Interviewer: What surface of the target does this antibody Fv cover?

Designer: A patch of a VOC domain-containing protein, made of two helices, the loop leaving one of them, and a neighbouring turn between strands.

Interviewer: The target sequence is: MKIPVKRLDHVQICIPFGAEDEARAFYTDLLGFMEIEKPDSLKANGGLWYQVGDIELHIGVEDRDGYNSKSHPAFEVENIDEVRRYLEENGVPTKDEKPIPGVKRFSFRDPFHNRIEFLSKS

The starting Fv is: VH: QITLKESGPTLVKPTQTLTLTCTVSGFEVKDYVVNWIRQPPGKALEWLGVITIVGTKFYNAAFMSRLTITKDNSKNQVVLTMNNMDPVDTATYYCARLGSIKGHIMIDYWGQGTLVTVSS VL: DIQMTQSPSSLSASVGDRVTITCKASQDIGRFYAWYQQKPGKAPKLLIYDENNRFTGVPDRFSGSGYGTDFTFTISSLQPEDIATYFCQQAFFIPYTFGQGTKLEIK

Predicted starting complex, target first:
């Protein structure tokens, strides 16, 4: 059987328990992502949900210490050079990634060391 | 001339709240990230937290429960509030600007610092 | 938190000497670090950021090198006014952390 996938619906990254306000400071206030309401049945689990373009980003909570992984979501953005300057001016270091023809891209880390990539395609 | 200047009390009793004001000149706090950093006597510098251009705050987890940073763009001021002071909090407190040059970030200009002594 | 370990803790040298101070990060921080000079009773001054970028007004006898975890700060010809404590700082991730410092004295 070939699994008939339609699209990516959501992706989850995680933060430590009780860190939702720090996550909002980064994802809502600095990045401008649109927070959406979790279903009532899941609110007791903690965490945050965001609408990001046509998918959802879910911020889960877990017992977590010393996280440092190369795992990451990547988001296509418009005006990537302006976005990069905005992040850097607000104190978010950005790292060049190995070049891909026809793609501008860079990565950064959230306050919990989750890696995030932004890219633009020509 | 870019300057930052810390002002506030120099002597605080244990359990009291410290409030320090950073007044800047030569730039506007609406355009730059400002850090608070302290240096206990004879020890390394300790980063306390920041307030960003858009007003977002990030704190060192070690101090987060007692720390508040705010700013007033119209007065060109950044304010540090630290609750429940203890003698181990005796330090010189600095405010400092985060610079960005051609994609590099660094702490480029520091205030002169103010020594805060916490004792009975 | 990223630890910055600096060596040596103190150093005595003569005017005109080449001085080298090293700093090691507990994890790969790439280019995101800086070097500061602090004279007694004074605020730190930025000297070098992101490898070998000298800040405004910093003399060319001050230089830096290194990428990843191991970093070197050099004064090519020590001057009397260079008596200070020098320390590194990582700017890769919050909380920003600082080396414990190297106290530099003239013989």
């Amino acid at each position: 059987m070939k699994i008939p996938v339609k699209r990516l619906d959501h992706v989850q990254i995680c933060i430590p328990f009780g860190a939702e306000d720090e996550a909002r400071a980064f994802y809502t206030d600095l990045l401008g992502f649109m927070e959406i309401e979790k279903p009532d049945s899941l609110k007791a689990n903690g965490g945050l949900w965001y609408q990001v373009g046509d998918i959802e980003l879910h911020i889960g909570v877990e017992d977590r210490d010393g996280y440092n992984s190369k795992s990451h979501p990547a988001f296509e953005v418009e005006n990537i050079d302006e976005v990069r300057r905005y992040l850097e001016e607000n104190g978010v270091p950005t790292k060049d990634e190995k070049p891909i023809p026809g793609v501008k891209r860079f990565s950064f880390r959230d306050p919990f060391h989750n890696r995030i990539e932004f890219l633009s395609k020509s | 001339q870019i300057t930052l200047k810390e002002s506030g009390p120099t002597l605080v009793k244990p359990t009291q709240t410290l409030t320090l004001t950073c007044t800047v000149s030569g730039f506007e706090v609406k355009d730059y990230v400002v850090n608070w950093i302290r240096q206990p006597p004879g020890k390394a510098l300790e980063w306390l937290g920041v307030i960003t251009i858009v007003g977002t705050k990030f704190y060192n987890a070690a101090f987060m429960s007692r720390l508040t940073i705010t700013k007033d763009n119209s007065k060109n001021q950044v304010v540090l509030t630290m609750n429940n002071m203890d003698p181990v909090d005796t330090a010189t407190y600095y405010c400092a600007r985060l610079g960005s040059i051609k994609g590099h970030i660094m702490i480029d200009y520091w205030g002169q610092g103010t020594l805060v002594t916490v004792s009975s | 938190d990223i630890q910055m370990t600096q060596s040596p803790s103190s150093l005595s040298a003569s005017v005109g000497d080449r001085v080298t101070i090293t700093c090691k990060a507990s994890q790969d921080i790439g280019r995101f670090y800086a070097w500061y000079q602090q004279k007694p009773g004074k605020a730190p001054k930025l000297l070098i950021y992101d490898e070998n970028n000298r800040f405004t007004g910093v003399p060319d006898r001050f230089s830096g090198s290194g990428y990843g975890t191991d970093f070197t700060f050099t004064i090519s010809s020590l001057q009397p006014e260079d008596i200070a404590t020098y320390f590194c700082q990582q700017a890769f991730f919050i909380p920003y952390t600082f080396g414990q410092g190297t106290k530099l004295e003239i013989k």

How should I read what follows?

Designer: Every structure and every change in binding is a prediction, with nothing measured. Numbering is sequential along each chain. Binder residues carry VH or VL, and all others are the target's. Each mutant is built on and compared with the incumbent, the best design so far.

Interviewer: What happens with VH F58L/VL F93W?

Designer: VH F58 rests against A25, F26 and P111, while VL F93 lies along R109 through H113. Computed binding goes down sharply. No reliable placement emerges, and the pair doesn't reveal which substitution is responsible.

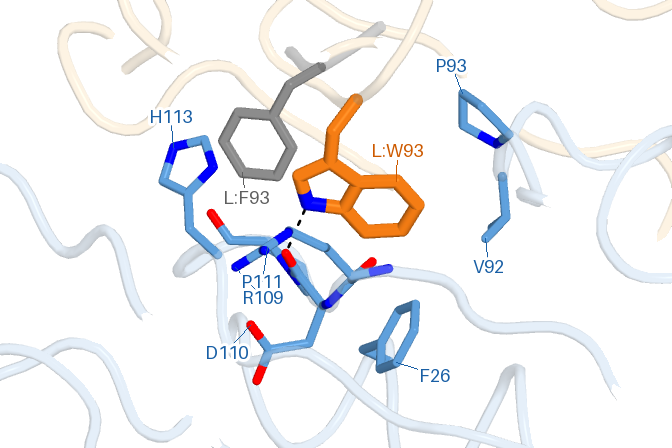
VL F93W, with the old side chain gray, the new one orange, and target residues including R109, P111 and H113 blue. Dashes in these pictures mark polar contacts in a single prediction; the text counts only contacts that most of the models share.

Interviewer: And VH I105Q/VL F92R?

Designer: VH I105 covers E88, G91 and P93, and VL F92 just grazes P93. Predicted binding is much weaker, with no dependable complex. Polar side chains may suit this proline-bearing loop poorly.

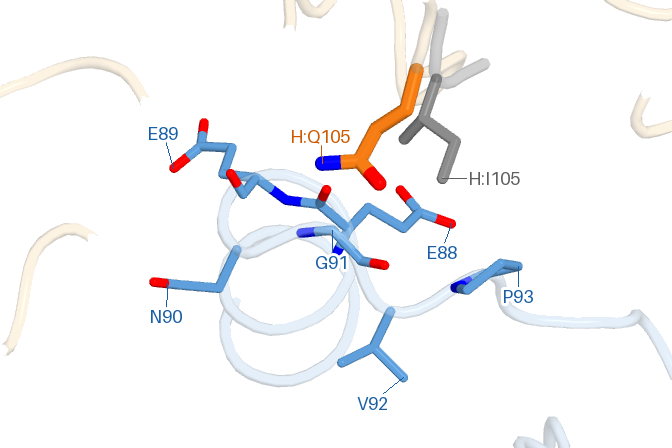
VH I105Q beside target residues E88 through P93.

Interviewer: What about VH I105P?

Designer: It replaces the same isoleucine over E88, G91 and P93, and the mutant is predicted to bind worse. Proline keeps G91 and P93 but no longer reaches E88, which may be the cost.

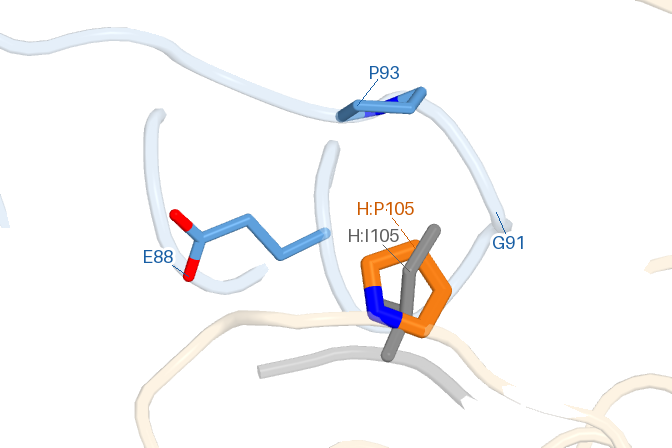
VH I105P with target E88, G91 and P93.

Interviewer: And VH F58L alone?

Designer: Without the ring against A25, F26 and P111, computed binding goes down steeply, and the Fv finds no convincing position. Leucine is hydrophobic too, so the ring's broad, flat face probably matters.

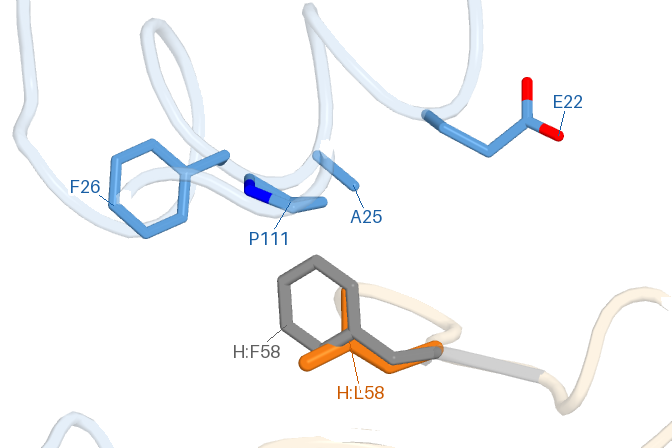
VH F58L with target E22, A25, F26 and P111.

Interviewer: How does VH V33S/I105R fare?

Designer: VH V33 touches N90, and VH I105 spans E88, G91 and P93. This mutant is predicted to bind far worse, and its placement is uncertain. Arginine might seem a partner for E88, but any attraction apparently fails to offset replacing two nonpolar side chains.

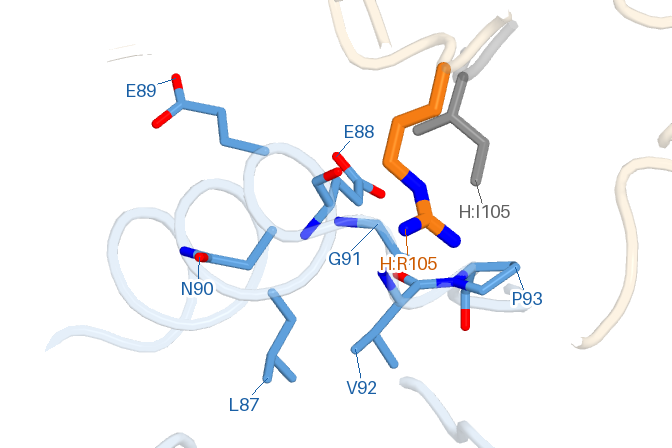
VH I105R beside target residues L87 through P93.

Interviewer: And VH S100G/VL F93V?

Designer: VH S100 meets E89, and VL F93 follows the turn from R109 to H113. Predicted binding is far weaker, leaving no trustworthy contacts to read. Glycine could loosen CDR-H3, or valine could be too short for the turn.

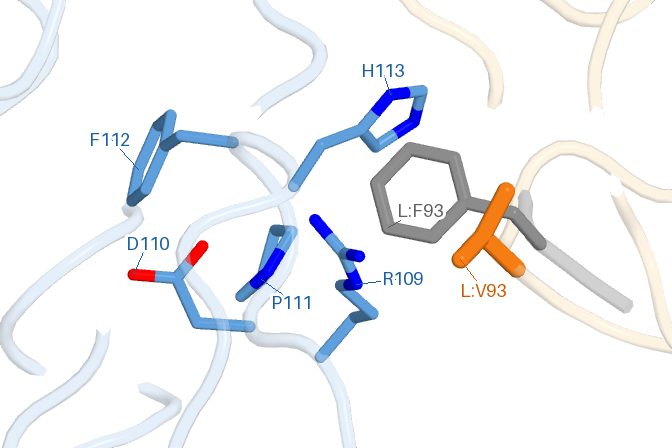
VL F93V beside target residues R109 through H113.

Interviewer: What does VH T52L do?

Designer: VH T52, in CDR-H2, only brushes N90. Computed binding goes up, and this mutant becomes the incumbent. Leucine sits against both L30 and N90, so its longer, nonpolar side chain probably fills space that threonine leaves open between the helices.

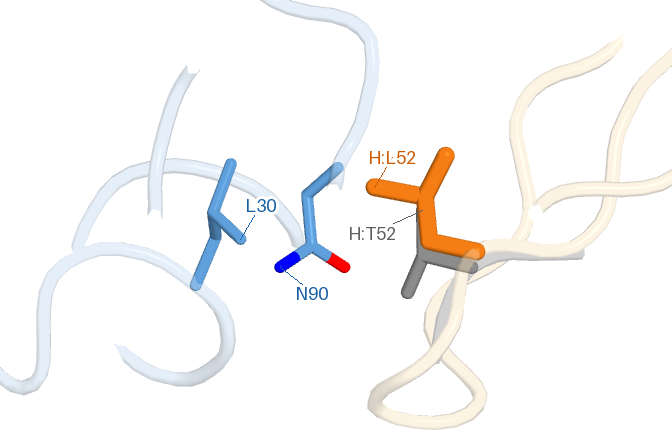
VH T52L with target L30 and N90.

Interviewer: What about VH I105P/VL F93L?

Designer: VH I105 still touches E88, G91 and P93, while VL F93 now touches P111 and H113. The pair is predicted to bind better, and both substitutions join VH T52L in the incumbent.

Proline retains G91 and P93, and leucine retains H113. Elsewhere, VH G103 gains a backbone-to-backbone hydrogen bond with T94, VL F92 meets R109, and VL I94 meets P111. Smaller side chains may let both CDR3 loops settle differently. VH I105P alone weakens predicted binding in the starting design, so context seems to matter, and neither substitution can take sole credit.

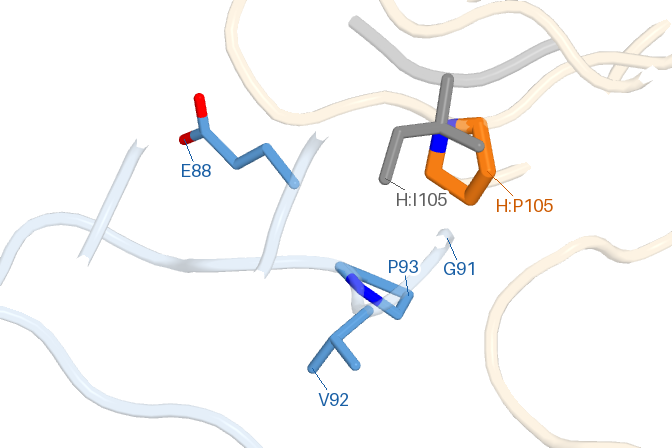
VH I105P with target E88, G91, V92 and P93.

Interviewer: And VH L52F/V54D?

Designer: VH L52 contacts L30 and N90. VH V54 leans on Y86 and hydrogen-bonds to N90 through its backbone. Computed binding goes down a long way, with no clear bound arrangement. The ring may be too bulky, or aspartate may be unwelcome near Y86 and the acidic D29.

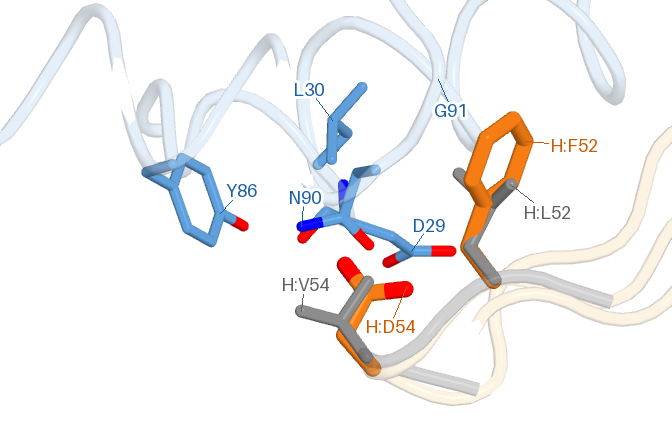
VH L52F/V54D with target D29, L30, Y86 and N90.

Interviewer: What comes of VH I53L/VL A91G?

Designer: VH I53 touches E89 and makes a backbone hydrogen bond to N90, while VL A91 skims P93. Predicted binding is weaker. Leucine keeps those interactions and adds packing against N90, glycine still skims P93, and VH P105 gains V92. However, VH V33 loses N90, VH V54 loses its hydrogen bond, and VL I94 loses P111. The local gains seem to come at the neighbours' expense.

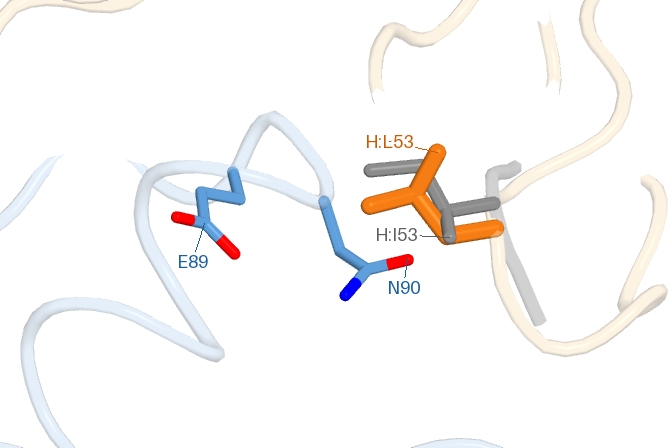
VH I53L, from the paired mutant, with target E89 and N90.

Interviewer: And VH I53L by itself?

Designer: The same contacts with E89 and N90 are at stake. It is predicted to bind far worse and cannot be placed reliably. Isoleucine's branching close to the backbone may help shape CDR-H2. The comparison suggests that VL A91G softens the loss, though the contacts don't explain how.

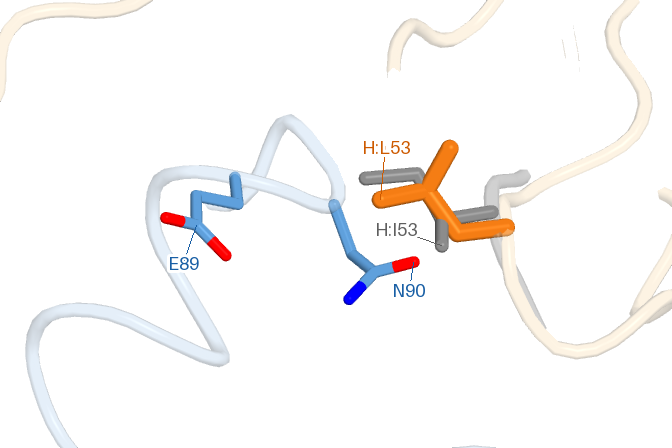
VH I53L alone, with target E89 and N90.

Interviewer: What about VH V54S?

Designer: The valine lies against Y86, its backbone bonded to N90. Computed binding goes down heavily. Serine holds no lasting contact, and the bond between VH G103 and T94 disappears too. Nonpolar contact with the tyrosine ring may steady more than its own loop.

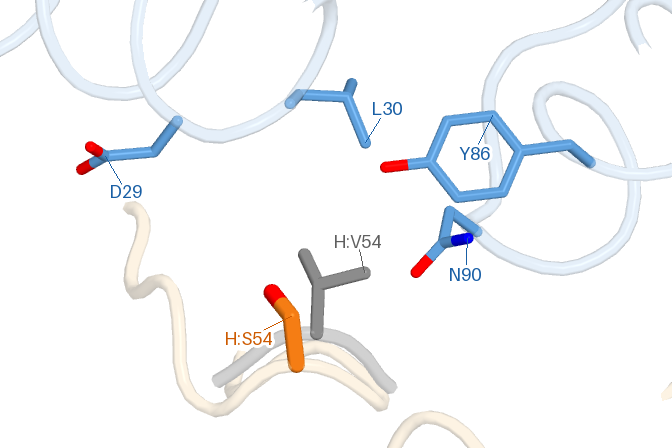
VH V54S with target D29, L30, Y86 and N90.

Interviewer: And VL I94L?

Designer: VL I94 touches P111. Predicted binding is essentially unchanged, so the incumbent keeps isoleucine. Leucine makes no persistent contact, suggesting that this touch on P111 contributes little.

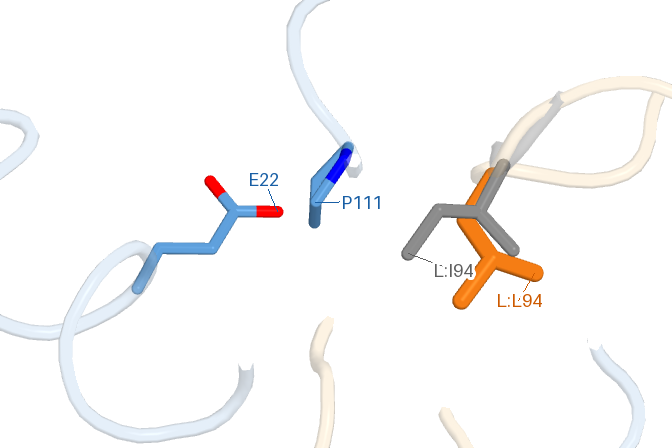
VL I94L with target E22 and P111.

Interviewer: How does VH F58S fare?

Designer: In the incumbent, the ring covers E22, A25, F26 and P111. The mutant is predicted to bind much worse, and no credible complex forms. Serine presumably cannot cover that patch, consistent with the leucine result here.

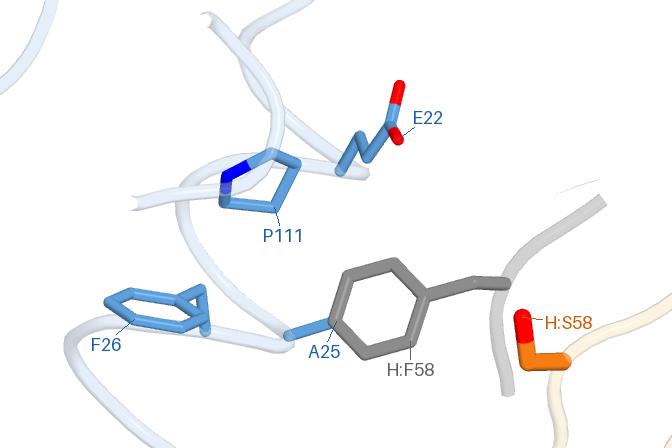
VH F58S with target E22, A25, F26 and P111.

Interviewer: And VH G103N/VL F32L?

Designer: VH G103 bonds to the backbone of T94, and VL F32 lies against P93 and K95. Predicted binding is far weaker, with the docking unresolved. Asparagine might disturb a backbone shape that glycine allows, or leucine might cover less than the ring does. Neither is isolated.

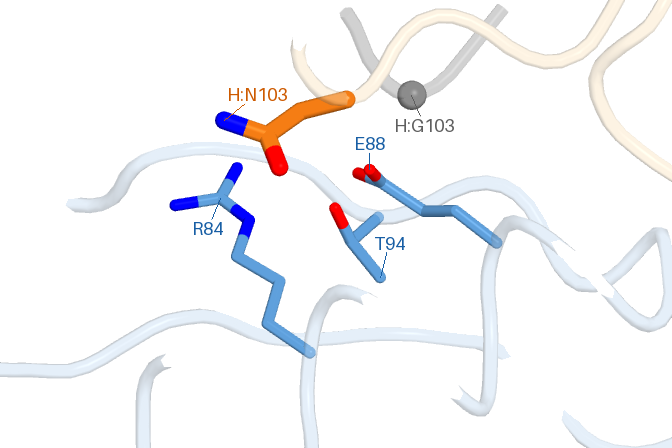
VH G103N with target R84, E88 and T94.

Interviewer: What does VH V54K do?

Designer: It replaces the valine that meets Y86 and bonds to N90. Computed binding goes down greatly, and no position is well supported. Lysine could in principle pair with D29, but this result, like those involving serine and aspartate, points to a compact nonpolar site.

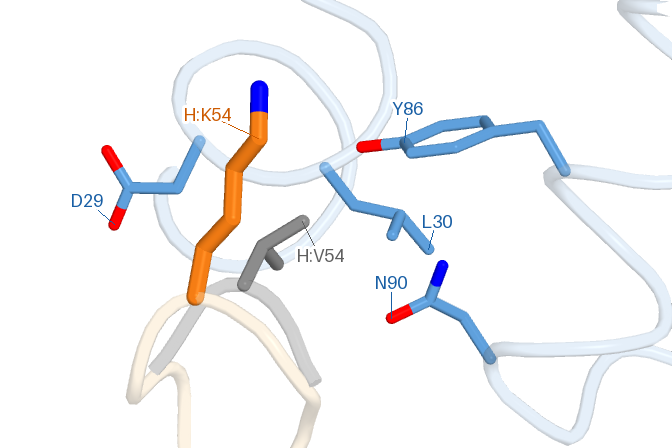
VH V54K with target D29, L30, Y86 and N90.

Interviewer: And VL L93Q?

Designer: VL L93 rests on H113. The mutant is predicted to bind far worse, without a dependable bound structure. Glutamine is similar in size but polar, so nonpolar contact with the histidine probably matters.

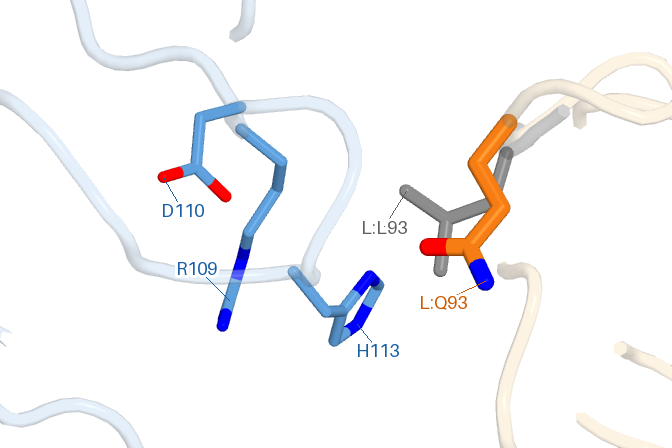
VL L93Q with target R109, D110 and H113.

Interviewer: Which design comes out best overall?

Designer: The one carrying VH T52L/I105P and VL F93L. It is predicted to bind far better than the start, with moderate confidence in its modelled interface.

Its sequence is: VH: QITLKESGPTLVKPTQTLTLTCTVSGFEVKDYVVNWIRQPPGKALEWLGVILIVGTKFYNAAFMSRLTITKDNSKNQVVLTMNNMDPVDTATYYCARLGSIKGHPMIDYWGQGTLVTVSS VL: DIQMTQSPSSLSASVGDRVTITCKASQDIGRFYAWYQQKPGKAPKLLIYDENNRFTGVPDRFSGSGYGTDFTFTISSLQPEDIATYFCQQAFLIPYTFGQGTKLEIK

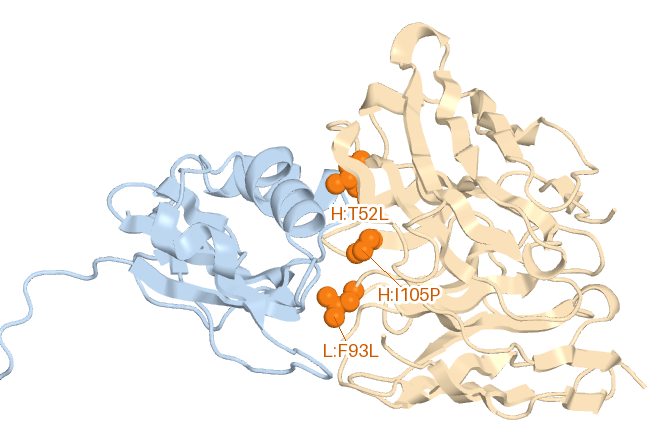
The whole final complex, with the target pale blue, the binder pale orange, and side chains that differ from the start as orange spheres.

Interviewer: So what does this target want from a binder?

Designer: The predictions favor a closely fitted, nonpolar CDR-H2 across the helices. That means leucine at VH 52 reaching L30 and N90, isoleucine at VH 53 beside E89, valine at VH 54 against Y86, and an aromatic ring at VH 58 over A25, F26 and P111.

Along the loop and turn, they favor proline at VH 105 over G91 and P93 together with leucine at VL 93 against H113. Backbone hydrogen bonds to N90 and T94 accompany that fit. Keeping VH V33, VH G103 and VL F32 looks prudent, though the evidence comes only from paired substitutions, while VL 94 tolerates leucine.

They disfavor polar or charged side chains at VH 54, glutamine at VL 93, and losing the ring at VH 58. Even moving a branch point, as in VH I53L, weakens predicted binding, so shape appears to count alongside hydrophobicity.